# Redesigning an antibody against a bacterial Pleckstrin homology domain-containing protein

The target is a bacterial Pleckstrin homology domain-containing protein: MIDFQNKSFLKMKQDSSFSKKVHELIAQGEEILDSYKSMRDGVVFTTMRIIVINVQGLTGKKVDYTSIPYKRINVYSIETAGTFDMDAELDIFISGIGKLRFEFRGRSDIREISRYISQAII

The starting antibody Fv, with heavy (H:) and light (L:) chains each numbered sequentially: VH: QVQLVQSGAEVKKPGSSVKVSCKASGGSDNNRGISWVRQAPGQGLEWMGGINPISGIANYAQKFQGRVTITADESTSTAYMELSSLRSEDTAVYYCARSLGPLINAFDIWGQGTMVTVSS VL: DIQMTQSPSTLSASVGDRVTITCRASRDISKWLAWYQQKPGKAPKLLIYLATRLQSGVPSRFSGSGSGTEFTLTISSLQPDDFATYYCQQEYDFTGLTFGGGTKVEIK

This is the structural model for those sequences.
């Protein structure tokens, strides 16, 4: 389980490599919407949850999959450099657990990410 | 296999109300929203409203705001659509439809349809 | 409301033809578009969702493409079972979903 205190996932870009691995873990009727990757870590947005992939150790053989149901997100914030088609930061806060930060690089569609969360909680 | 079974056809007078039921059977209905779509004779499809399966909030098309109420009873796996102040142009087949997933607003399972005829 | 303009309204084709149907949204809806098939007296059947994803059990001759404001449903080789009316639907504005006006595919 990742540490929710001050954990950040930097330089995330759209990448489908984790979609295949996560496909084996999702529930019946659950769909993968988007997938992002940094150097070794990833984040996958599904119809039900955010799955955070944390690759650990020198060899990268230990992989952590942390599921965050959208309904469990108390607060989220988005910071952009001016437009939604540029680099952006996403913070999510889960009461009693902590905060995660994601930095998206390139032409990531932060509007889509915001939509996944807001449609689930509003 | 999930099936949506709707209540039977209705004939109504102008100014009255109709309440159509939609019962889900044969599967999990968790995190799957129910919407109502109508089709007048010889016409296209028209979304009336639906319930967000996560928040439980109903949303209604602007055209029907104030006349339509959509509810669900989780204990019986039944959704309801009530349309009030009926007019002749409300004559249509009314479908319930289940969303493909909690964040996907495409409808993978449809009820058989309920004909509602509004005439004096 | 997001308006969905579908073309053509009617299309005549023969078995084996490649058929394309287009759908234009009045604003950017990203990938949030579905396609349905409907035969007379029956409920619509989902073909494509998220612009390009084929629904389970739908033949591979059906495909979807496009993003933003312009979308296409393609039937690579029309079969007798494919004569029907087709509708697009925007999935984007969950507070006000809308359908296109339909495209009737008829035997030539």
């Amino acid at each position: 389980m990742i540490d929710f205190q001050n954990k950040s996932f930097l330089k995330m870009k759209q990448d489908s490599s984790f979609s295949k691995k996560v496909h084996e873990l999702i529930a019946q009727g659950e769909e993968i919407l988007d997938s992002y990757k940094s150097m070794r870590d990833g984040v996958v947005f599904t119809t039900m949850r955010i799955i955070v992939i944390n690759v650990q150790g020198l060899t990268g053989k230990k992989v952590d999959y942390t599921s965050i149901p959208y309904k469990r997100i108390n607060v989220y914030s988005i910071e952009t450099a001016g437009t939604f088609d540029m680099d952006a930061e996403l913070d999510i806060f889960i009461s009693g657990i902590g905060k995660l930060r994601f930095e998206f690089r390139g032409r990531s569609d932060i509007r889509e990410i915001s939509r996944y969360i807001s449609q689930a909680i509003i | 296999q999930v099936q949506l079974v709707q209540s039977g056809a209705e004939v109504k007078k102008p100014g009255s109300s109709v309440k159509v039921s939609c019962k889900a059977s044969g599967g999990s209905d968790n995190n799957r929203g129910i919407s109502w779509v109508r089709q007048a004779p010889g016409q296209g499809l028209e979304w009336m409203g639906g319930i967000n399966p996560i928040s439980g909030i109903a949303n209604y098309a602007q055209k029907f705001q104030g006349r339509v109420t959509i509810t669900a009873d989780e204990s019986t796996s039944t959704a309801y659509m009530e349309l009030s102040s009926l007019r002749s142009e409300d004559t249509a087949v009314y479908y319930c439809a289940r969303s493909l997933g909690p964040l996907i607003n495409a409808f993978d399972i449809w009820g058989q349809g309920t004909m509602v005829t509004v005439s004096s | 409301d997001i308006q969905m303009t579908q073309s053509p309204s009617t299309l005549s084709a023969s078995v084996g033809d490649r058929v394309t149907i287009t759908c234009r949204a009045s604003r950017d809806i990203s990938k949030w578009l579905a396609w349905y098939q409907q035969k007379p007296g029956k409920a619509p059947k989902l073909l494509i969702y998220l612009a390009t994803r084929l629904q389970s059990g739908v033949p591979s001759r059906f495909s979807g493409s496009g993003s933003g404001t312009e979308f296409t449903l393609t039937i690579s080789s029309l079969q007798p079972d494919d004569f029907a009316t087709y509708y697009c639907q925007q999935e984007y504005d969950f507070t006000g979903l809308t359908f296109g006006g339909g495209t009737k595919v008829e035997i030539k």

All structures and outcomes here are computed rather than measured, with each effect resting on how a structure prediction model rates the interface.

## Step 1: H:p.Leu103Gly + L:p.Trp32Phe

H:Leu103, in CDR-H3, nestles among target Leu33, Thr47, Tyr70, Tyr116, Gln119 and Ala120. L:Trp32, in CDR-L1, lies against target Glu112, Arg115 and Tyr116 and hydrogen-bonds to the glutamate.

The pair is predicted to impair binding severely, and the starting design remains the baseline. The variant cannot be placed reliably on the target. Glycine removes a hydrophobic side chain and phenylalanine lacks tryptophan's hydrogen-bond donor, so either could be responsible.

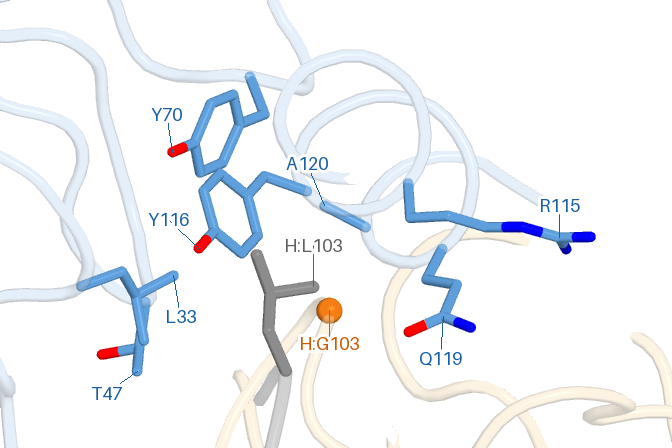
H:p.Leu103Gly, with the old side chain in gray, the new residue in orange, and target residues including Leu33, Thr47, Tyr70 and Tyr116 in blue. Dashes in these pictures mark polar contacts in a single prediction; the text counts only contacts that most of the models share.

## Step 2: L:p.Tyr49Lys

The framework residue L:Tyr49 rests against target Glu31 and forms a hydrogen bond with it.

With lysine here, computed binding is about the same, so the baseline keeps tyrosine. The lysine makes a salt bridge to Glu31, and L:Leu50 gains contact with target Glu31 and Leu33, while H:Leu103 loses touch with Leu33. These gains and losses may simply cancel.

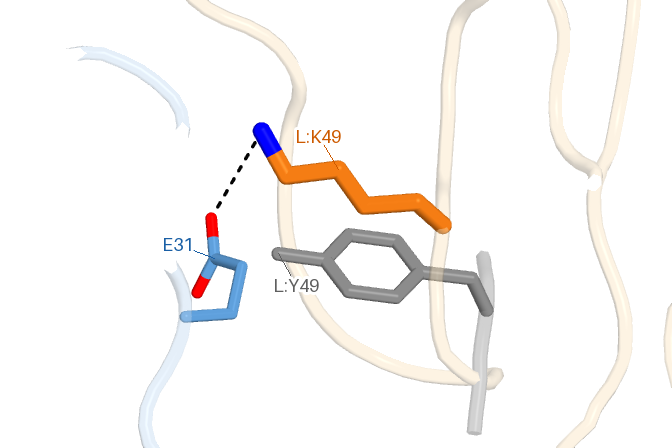
L:p.Tyr49Lys beside target Glu31.

## Step 3: H:p.Asn52Lys

In CDR-H2, H:Asn52 hydrogen-bonds to the backbone of target Gln119.

The lysine variant is expected to be a weaker binder and is dropped. Its position on the target is uncertain. A bond to the backbone demands a particular reach and angle, which the longer lysine may be unable to match.

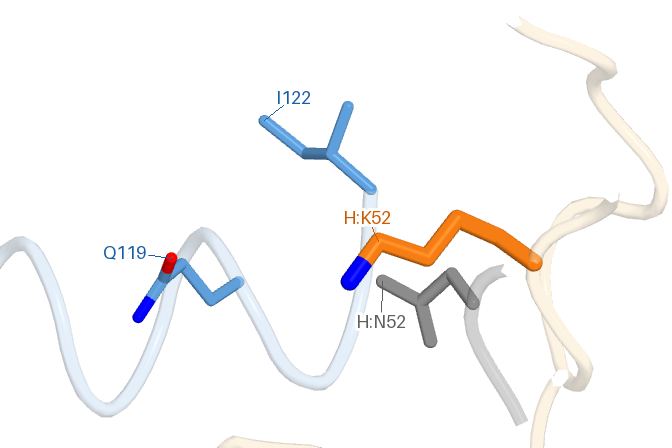
H:p.Asn52Lys with target Gln119 and Ile122.

## Step 4: L:p.Arg53Phe

L:Arg53, in CDR-L2, forms a salt bridge with target Glu31 and a hydrogen bond to the backbone of target Ile32.

Computed binding goes down sharply, and the arginine stays. No dependable model of the complex emerges, but phenylalanine offers neither a positive charge nor a side-chain donor. Losing those polar links probably explains the drop.

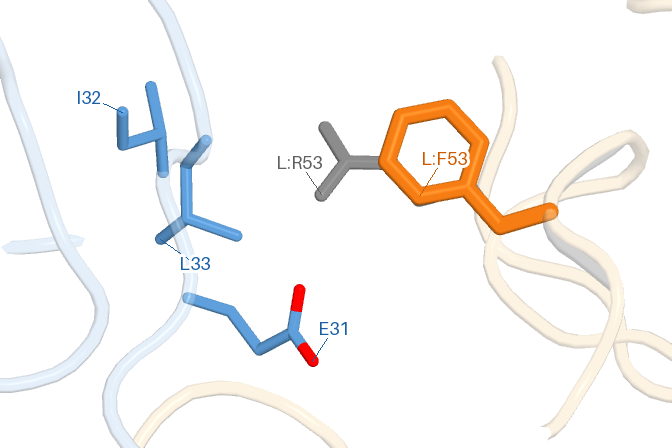
L:p.Arg53Phe laid onto the earlier design's pose, with target Glu31, Ile32 and Leu33.

## Step 5: H:p.Ser55His + L:p.Ser30Tyr

Both serines make hydrogen bonds: H:Ser55 in CDR-H2 to the backbone of target Ile122, and L:Ser30 in CDR-L1 to target Glu112.

Predicted binding hardly moves, and neither replacement is kept. The histidine preserves the backbone bond and leans on Ile122. The tyrosine lies against target Asp109 and Glu112, with its hydrogen bond going to Arg111 instead. The added packing may only make up for the lost bond to Glu112, though the two replacements cannot be judged separately.

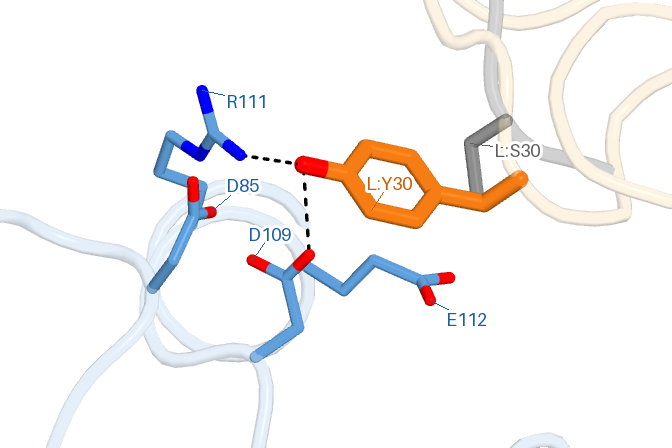
L:p.Ser30Tyr with target Asp85, Asp109, Arg111 and Glu112.

## Step 6: H:p.Asn31Thr

H:Asn31, in CDR-H1, sits against target Met48.

The replacement leaves computed binding essentially unchanged, and the baseline stands. Threonine touches the same methionine, while H:Ile54 loses contact with target Ala120. One small polar side chain seems to serve about as well as the other.

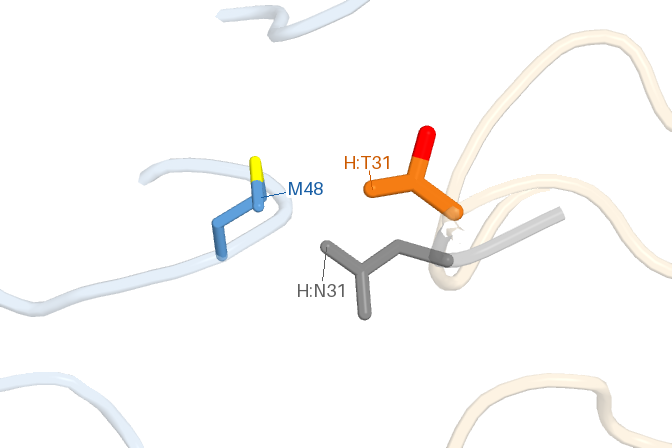
H:p.Asn31Thr next to target Met48.

## Step 7: H:p.Asn30Gln + L:p.Lys31Arg

H:Asn30, in CDR-H1, has no consistent contact with the target. L:Lys31, in CDR-L1, forms a salt bridge with target Asp34 and hydrogen bonds to target Tyr116 and the Leu33 backbone.

Together the replacements are predicted to improve binding, and both enter the baseline. The glutamine still has no lasting partner, the arginine keeps the lysine's partners, and H:Leu103 loses contact with target Leu33. These contacts do not explain the gain. Arginine's broad guanidinium group might make the same bonds with better geometry, but an indirect effect of the glutamine is also possible.

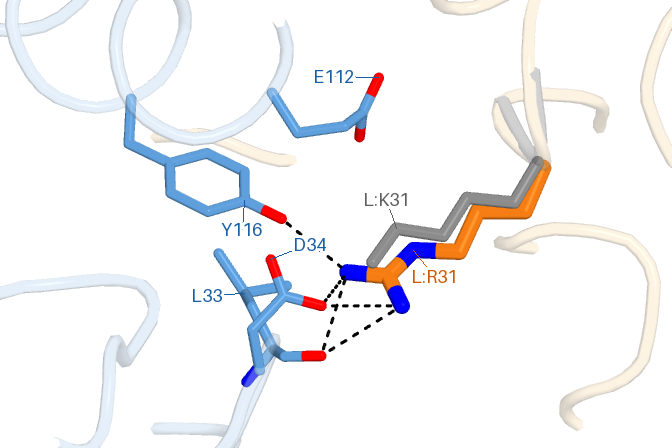
L:p.Lys31Arg among target Leu33, Asp34, Glu112 and Tyr116.

## Step 8: H:p.Ser55Tyr + H:p.Asn105Leu + L:p.Tyr49His

In this baseline, H:Ser55 only grazes target Ile122, and H:Asn105 in CDR-H3 brushes target Arg115 and Gln119. L:Tyr49 still touches and hydrogen-bonds to target Glu31.

This combination is expected to be a much weaker binder and is set aside. Without a trustworthy structure, the cause is unclear. Tyrosine could crowd the edge of the interface, leucine could sit poorly among polar neighbours, or the shorter histidine could fail to reach Glu31.

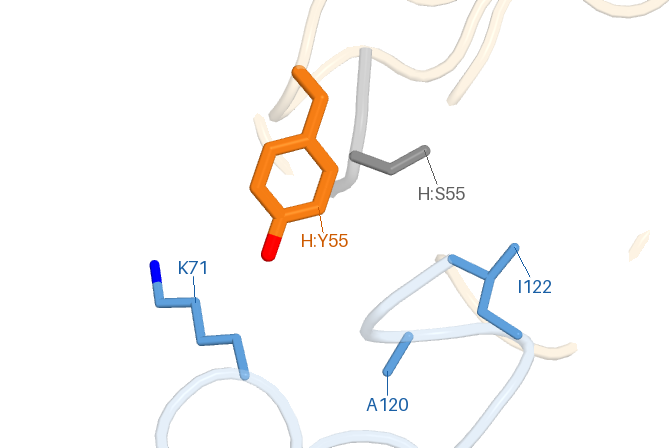
H:p.Ser55Tyr superimposed on the earlier design's pose, with target Lys71, Ala120 and Ile122.

## Step 9: H:p.Asn31Phe + H:p.Ile104Gln

H:Asn31 now makes only glancing contact with target Met48, while H:Ile104, in CDR-H3, presses against target Thr47.

The pair is predicted to diminish binding, so it is not carried forward. The phenylalanine merely skims target Met48 and Lys71, and the glutamine stays against Thr47. The H:Leu103 backbone gains a hydrogen bond to target Gln119, but H:Pro102 loses contact with Thr47. The cost may come from a ring with little to rest on, or from a polar amide in a hydrophobic stretch of the loop.

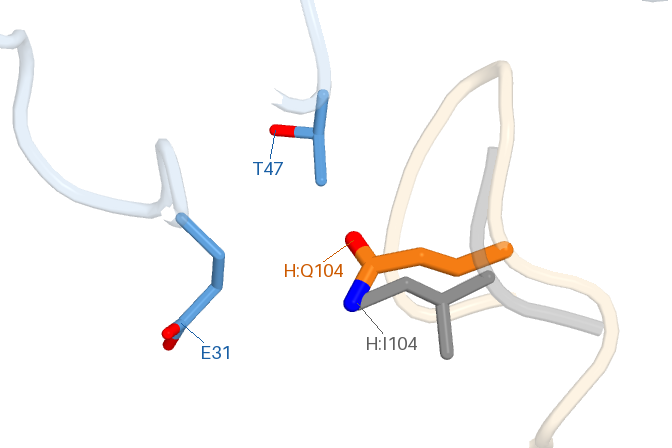
H:p.Ile104Gln with target Glu31 and Thr47.

## Step 10: H:p.Gly101Ala + H:p.Pro102Phe + L:p.Glu91Asn

In CDR-H3, H:Gly101 makes no sustained target contact, and H:Pro102 lies against target Thr47 and Met48. L:Glu91, in CDR-L3, hydrogen-bonds through its backbone to target Arg115.

Computed binding goes up, and all three replacements join the baseline. The alanine now meets Thr47, the phenylalanine spans target Met48, Gln119 and Ala120, and the asparagine retains the backbone bond. H:Leu100 and H:Ile104 gain contact with target Glu31, while H:Ile54 parts from target Ala120 and H:Leu103 from target Tyr70. Fuller packing by CDR-H3 is a plausible reason, although no single replacement can be credited.

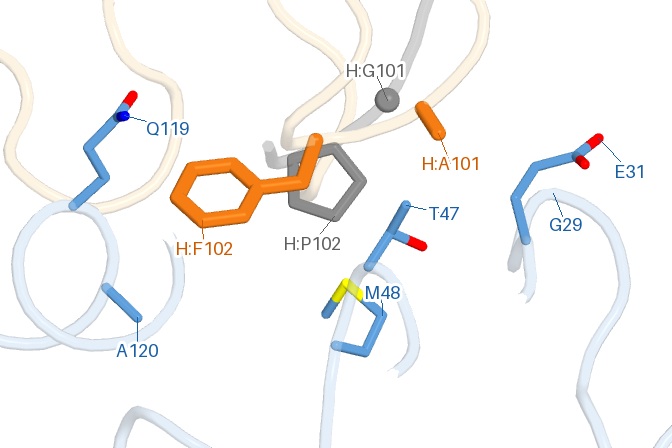
H:p.Gly101Ala + H:p.Pro102Phe with target Gly29, Glu31, Thr47, Met48, Gln119 and Ala120.

## Step 11: H:p.Leu103Ile

H:Leu103 now sits against target Thr47, Tyr116 and Gln119. Isoleucine has the same atoms but branches closer to the backbone.

The replacement is predicted to impair binding greatly, and the baseline retains leucine. Isoleucine keeps those partners and adds target Leu33, and H:Ile54 reaches target Lys71. However, H:Leu100 and H:Ile104 lose target Glu31, and H:Phe102 loses Gln119. The earlier branch may distort the loop, which suggests that shape matters here as well as hydrophobicity.

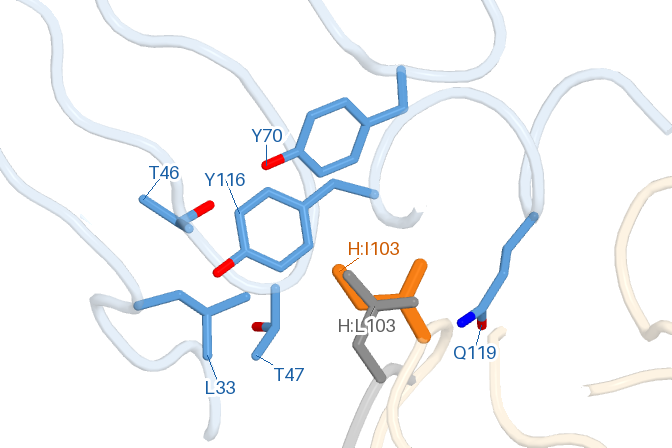
H:p.Leu103Ile among target Leu33, Thr46, Thr47, Tyr70, Tyr116 and Gln119.

## Step 12: H:p.Asp29Ile + L:p.Tyr49Asp + L:p.Asn91Leu

H:Asp29, in CDR-H1, lightly touches target Gln28 and Gly29. L:Tyr49 hydrogen-bonds to target Glu31, and the L:Asn91 backbone to target Arg115.

A steep fall in computed binding leaves the baseline as it is. The model settles on no reliable arrangement. Repulsion between the new aspartate and Glu31 is a reasonable suspect, given that lysine is tolerated at that position, but the other replacements may contribute.

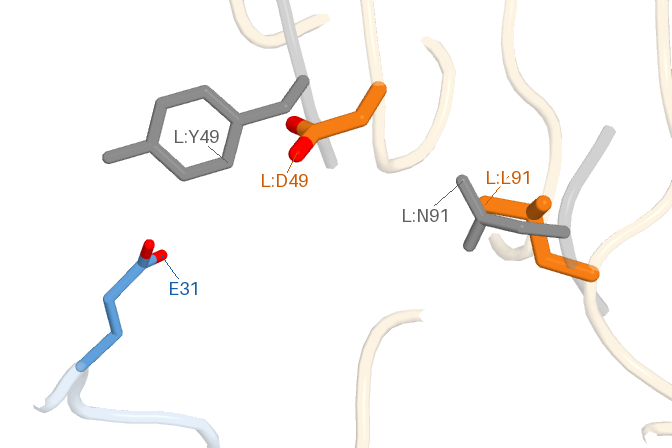
L:p.Tyr49Asp + L:p.Asn91Leu, shown with target Glu31.

## Step 13: L:p.Ser30Arg

L:Ser30 still forms its hydrogen bond with target Glu112.

Arginine is predicted to boost binding and becomes part of the baseline. It lies along Glu112 and makes a salt bridge with it, while also coming close to the positive target Arg111. The attraction apparently outweighs that repulsion. This fits step 5, where an uncharged tyrosine here, paired with another replacement, brings no predicted gain.

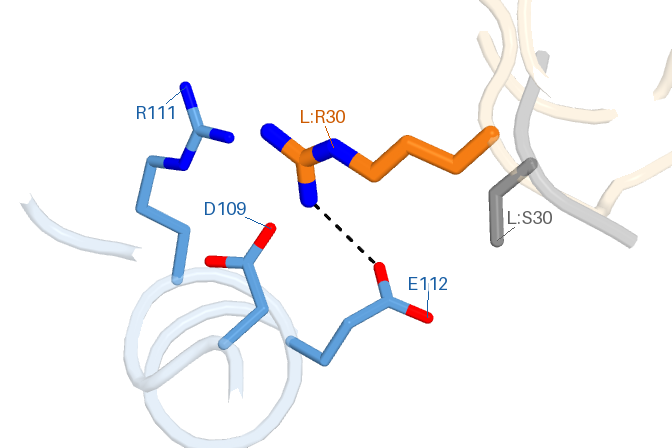
L:p.Ser30Arg with target Asp109, Arg111 and Glu112.

## Step 14: H:p.Ile54Leu + H:p.Phe102Val + H:p.Ile104Ala

H:Ile54, in CDR-H2, only just reaches target Ala120. H:Phe102 covers target Met48, Gln119 and Ala120, and H:Ile104 rests on target Glu31, Leu33 and Thr47.

The variant is expected to be a far weaker binder and is discarded. Its placement is too uncertain to show new contacts. Shrinking two CDR-H3 side chains probably leaves gaps at the interface, though the leucine's role cannot be separated out.

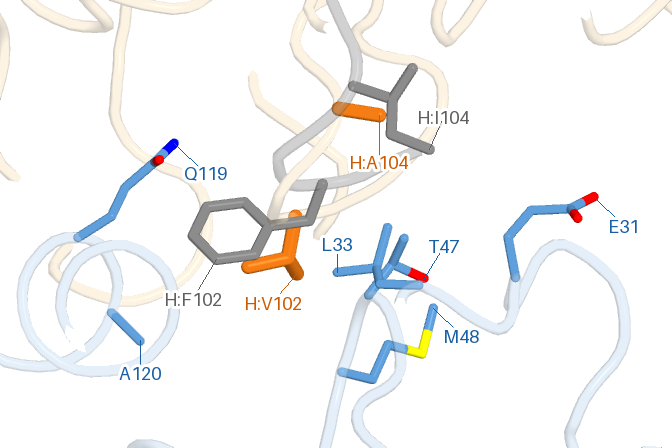
H:p.Phe102Val + H:p.Ile104Ala with target Glu31, Leu33, Thr47, Met48, Gln119 and Ala120.

## The final design

The best design is the baseline from step 13, which carries H:p.Asn30Gln + H:p.Gly101Ala + H:p.Pro102Phe + L:p.Ser30Arg + L:p.Lys31Arg + L:p.Glu91Asn. It is expected to be a much stronger binder than the start, and its interface is modelled with confidence.

Its sequence: VH: QVQLVQSGAEVKKPGSSVKVSCKASGGSDQNRGISWVRQAPGQGLEWMGGINPISGIANYAQKFQGRVTITADESTSTAYMELSSLRSEDTAVYYCARSLAFLINAFDIWGQGTMVTVSS VL: DIQMTQSPSTLSASVGDRVTITCRASRDIRRWLAWYQQKPGKAPKLLIYLATRLQSGVPSRFSGSGSGTEFTLTISSLQPDDFATYYCQQNYDFTGLTFGGGTKVEIK

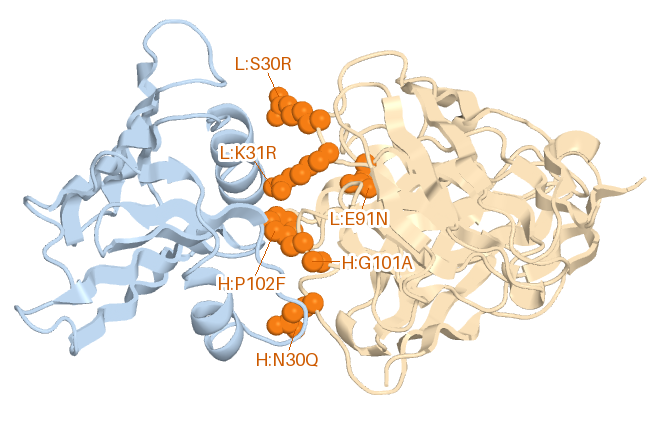
The whole final complex, with the target in pale blue, the binder in pale orange and the side chains that differ from the start as orange spheres.

## What this target wants from a binder

The predictions favor a closely fitted, hydrophobic CDR-H3 against target Leu33, Thr47, Met48, Tyr116, Gln119 and Ala120. H:Leu103 appears to need leucine's particular shape. Around it, the preferred set is a small H:Ala101, an aromatic H:Phe102 and a bulky aliphatic H:Ile104, though the evidence for these comes from combined replacements.

On the light chain, they favor positive charges and hydrogen-bond donors facing the target's acidic residues. L:Arg53 and L:Tyr49 meet target Glu31, L:Arg31 meets Asp34 and Glu112, and L:Arg30 and L:Trp32 meet Glu112. The backbones of L:Asn91 and L:Tyr92 hold target Arg115. There is some latitude, since lysine can stand in for L:Tyr49, and threonine for H:Asn31 on the other chain.

The clearest things to avoid are isoleucine in place of H:Leu103, phenylalanine in place of L:Arg53 and lysine in place of H:Asn52. With less certainty, the predictions also argue against shrinking the hydrophobic CDR-H3 side chains, making them polar, or putting a negative charge beside target Glu31.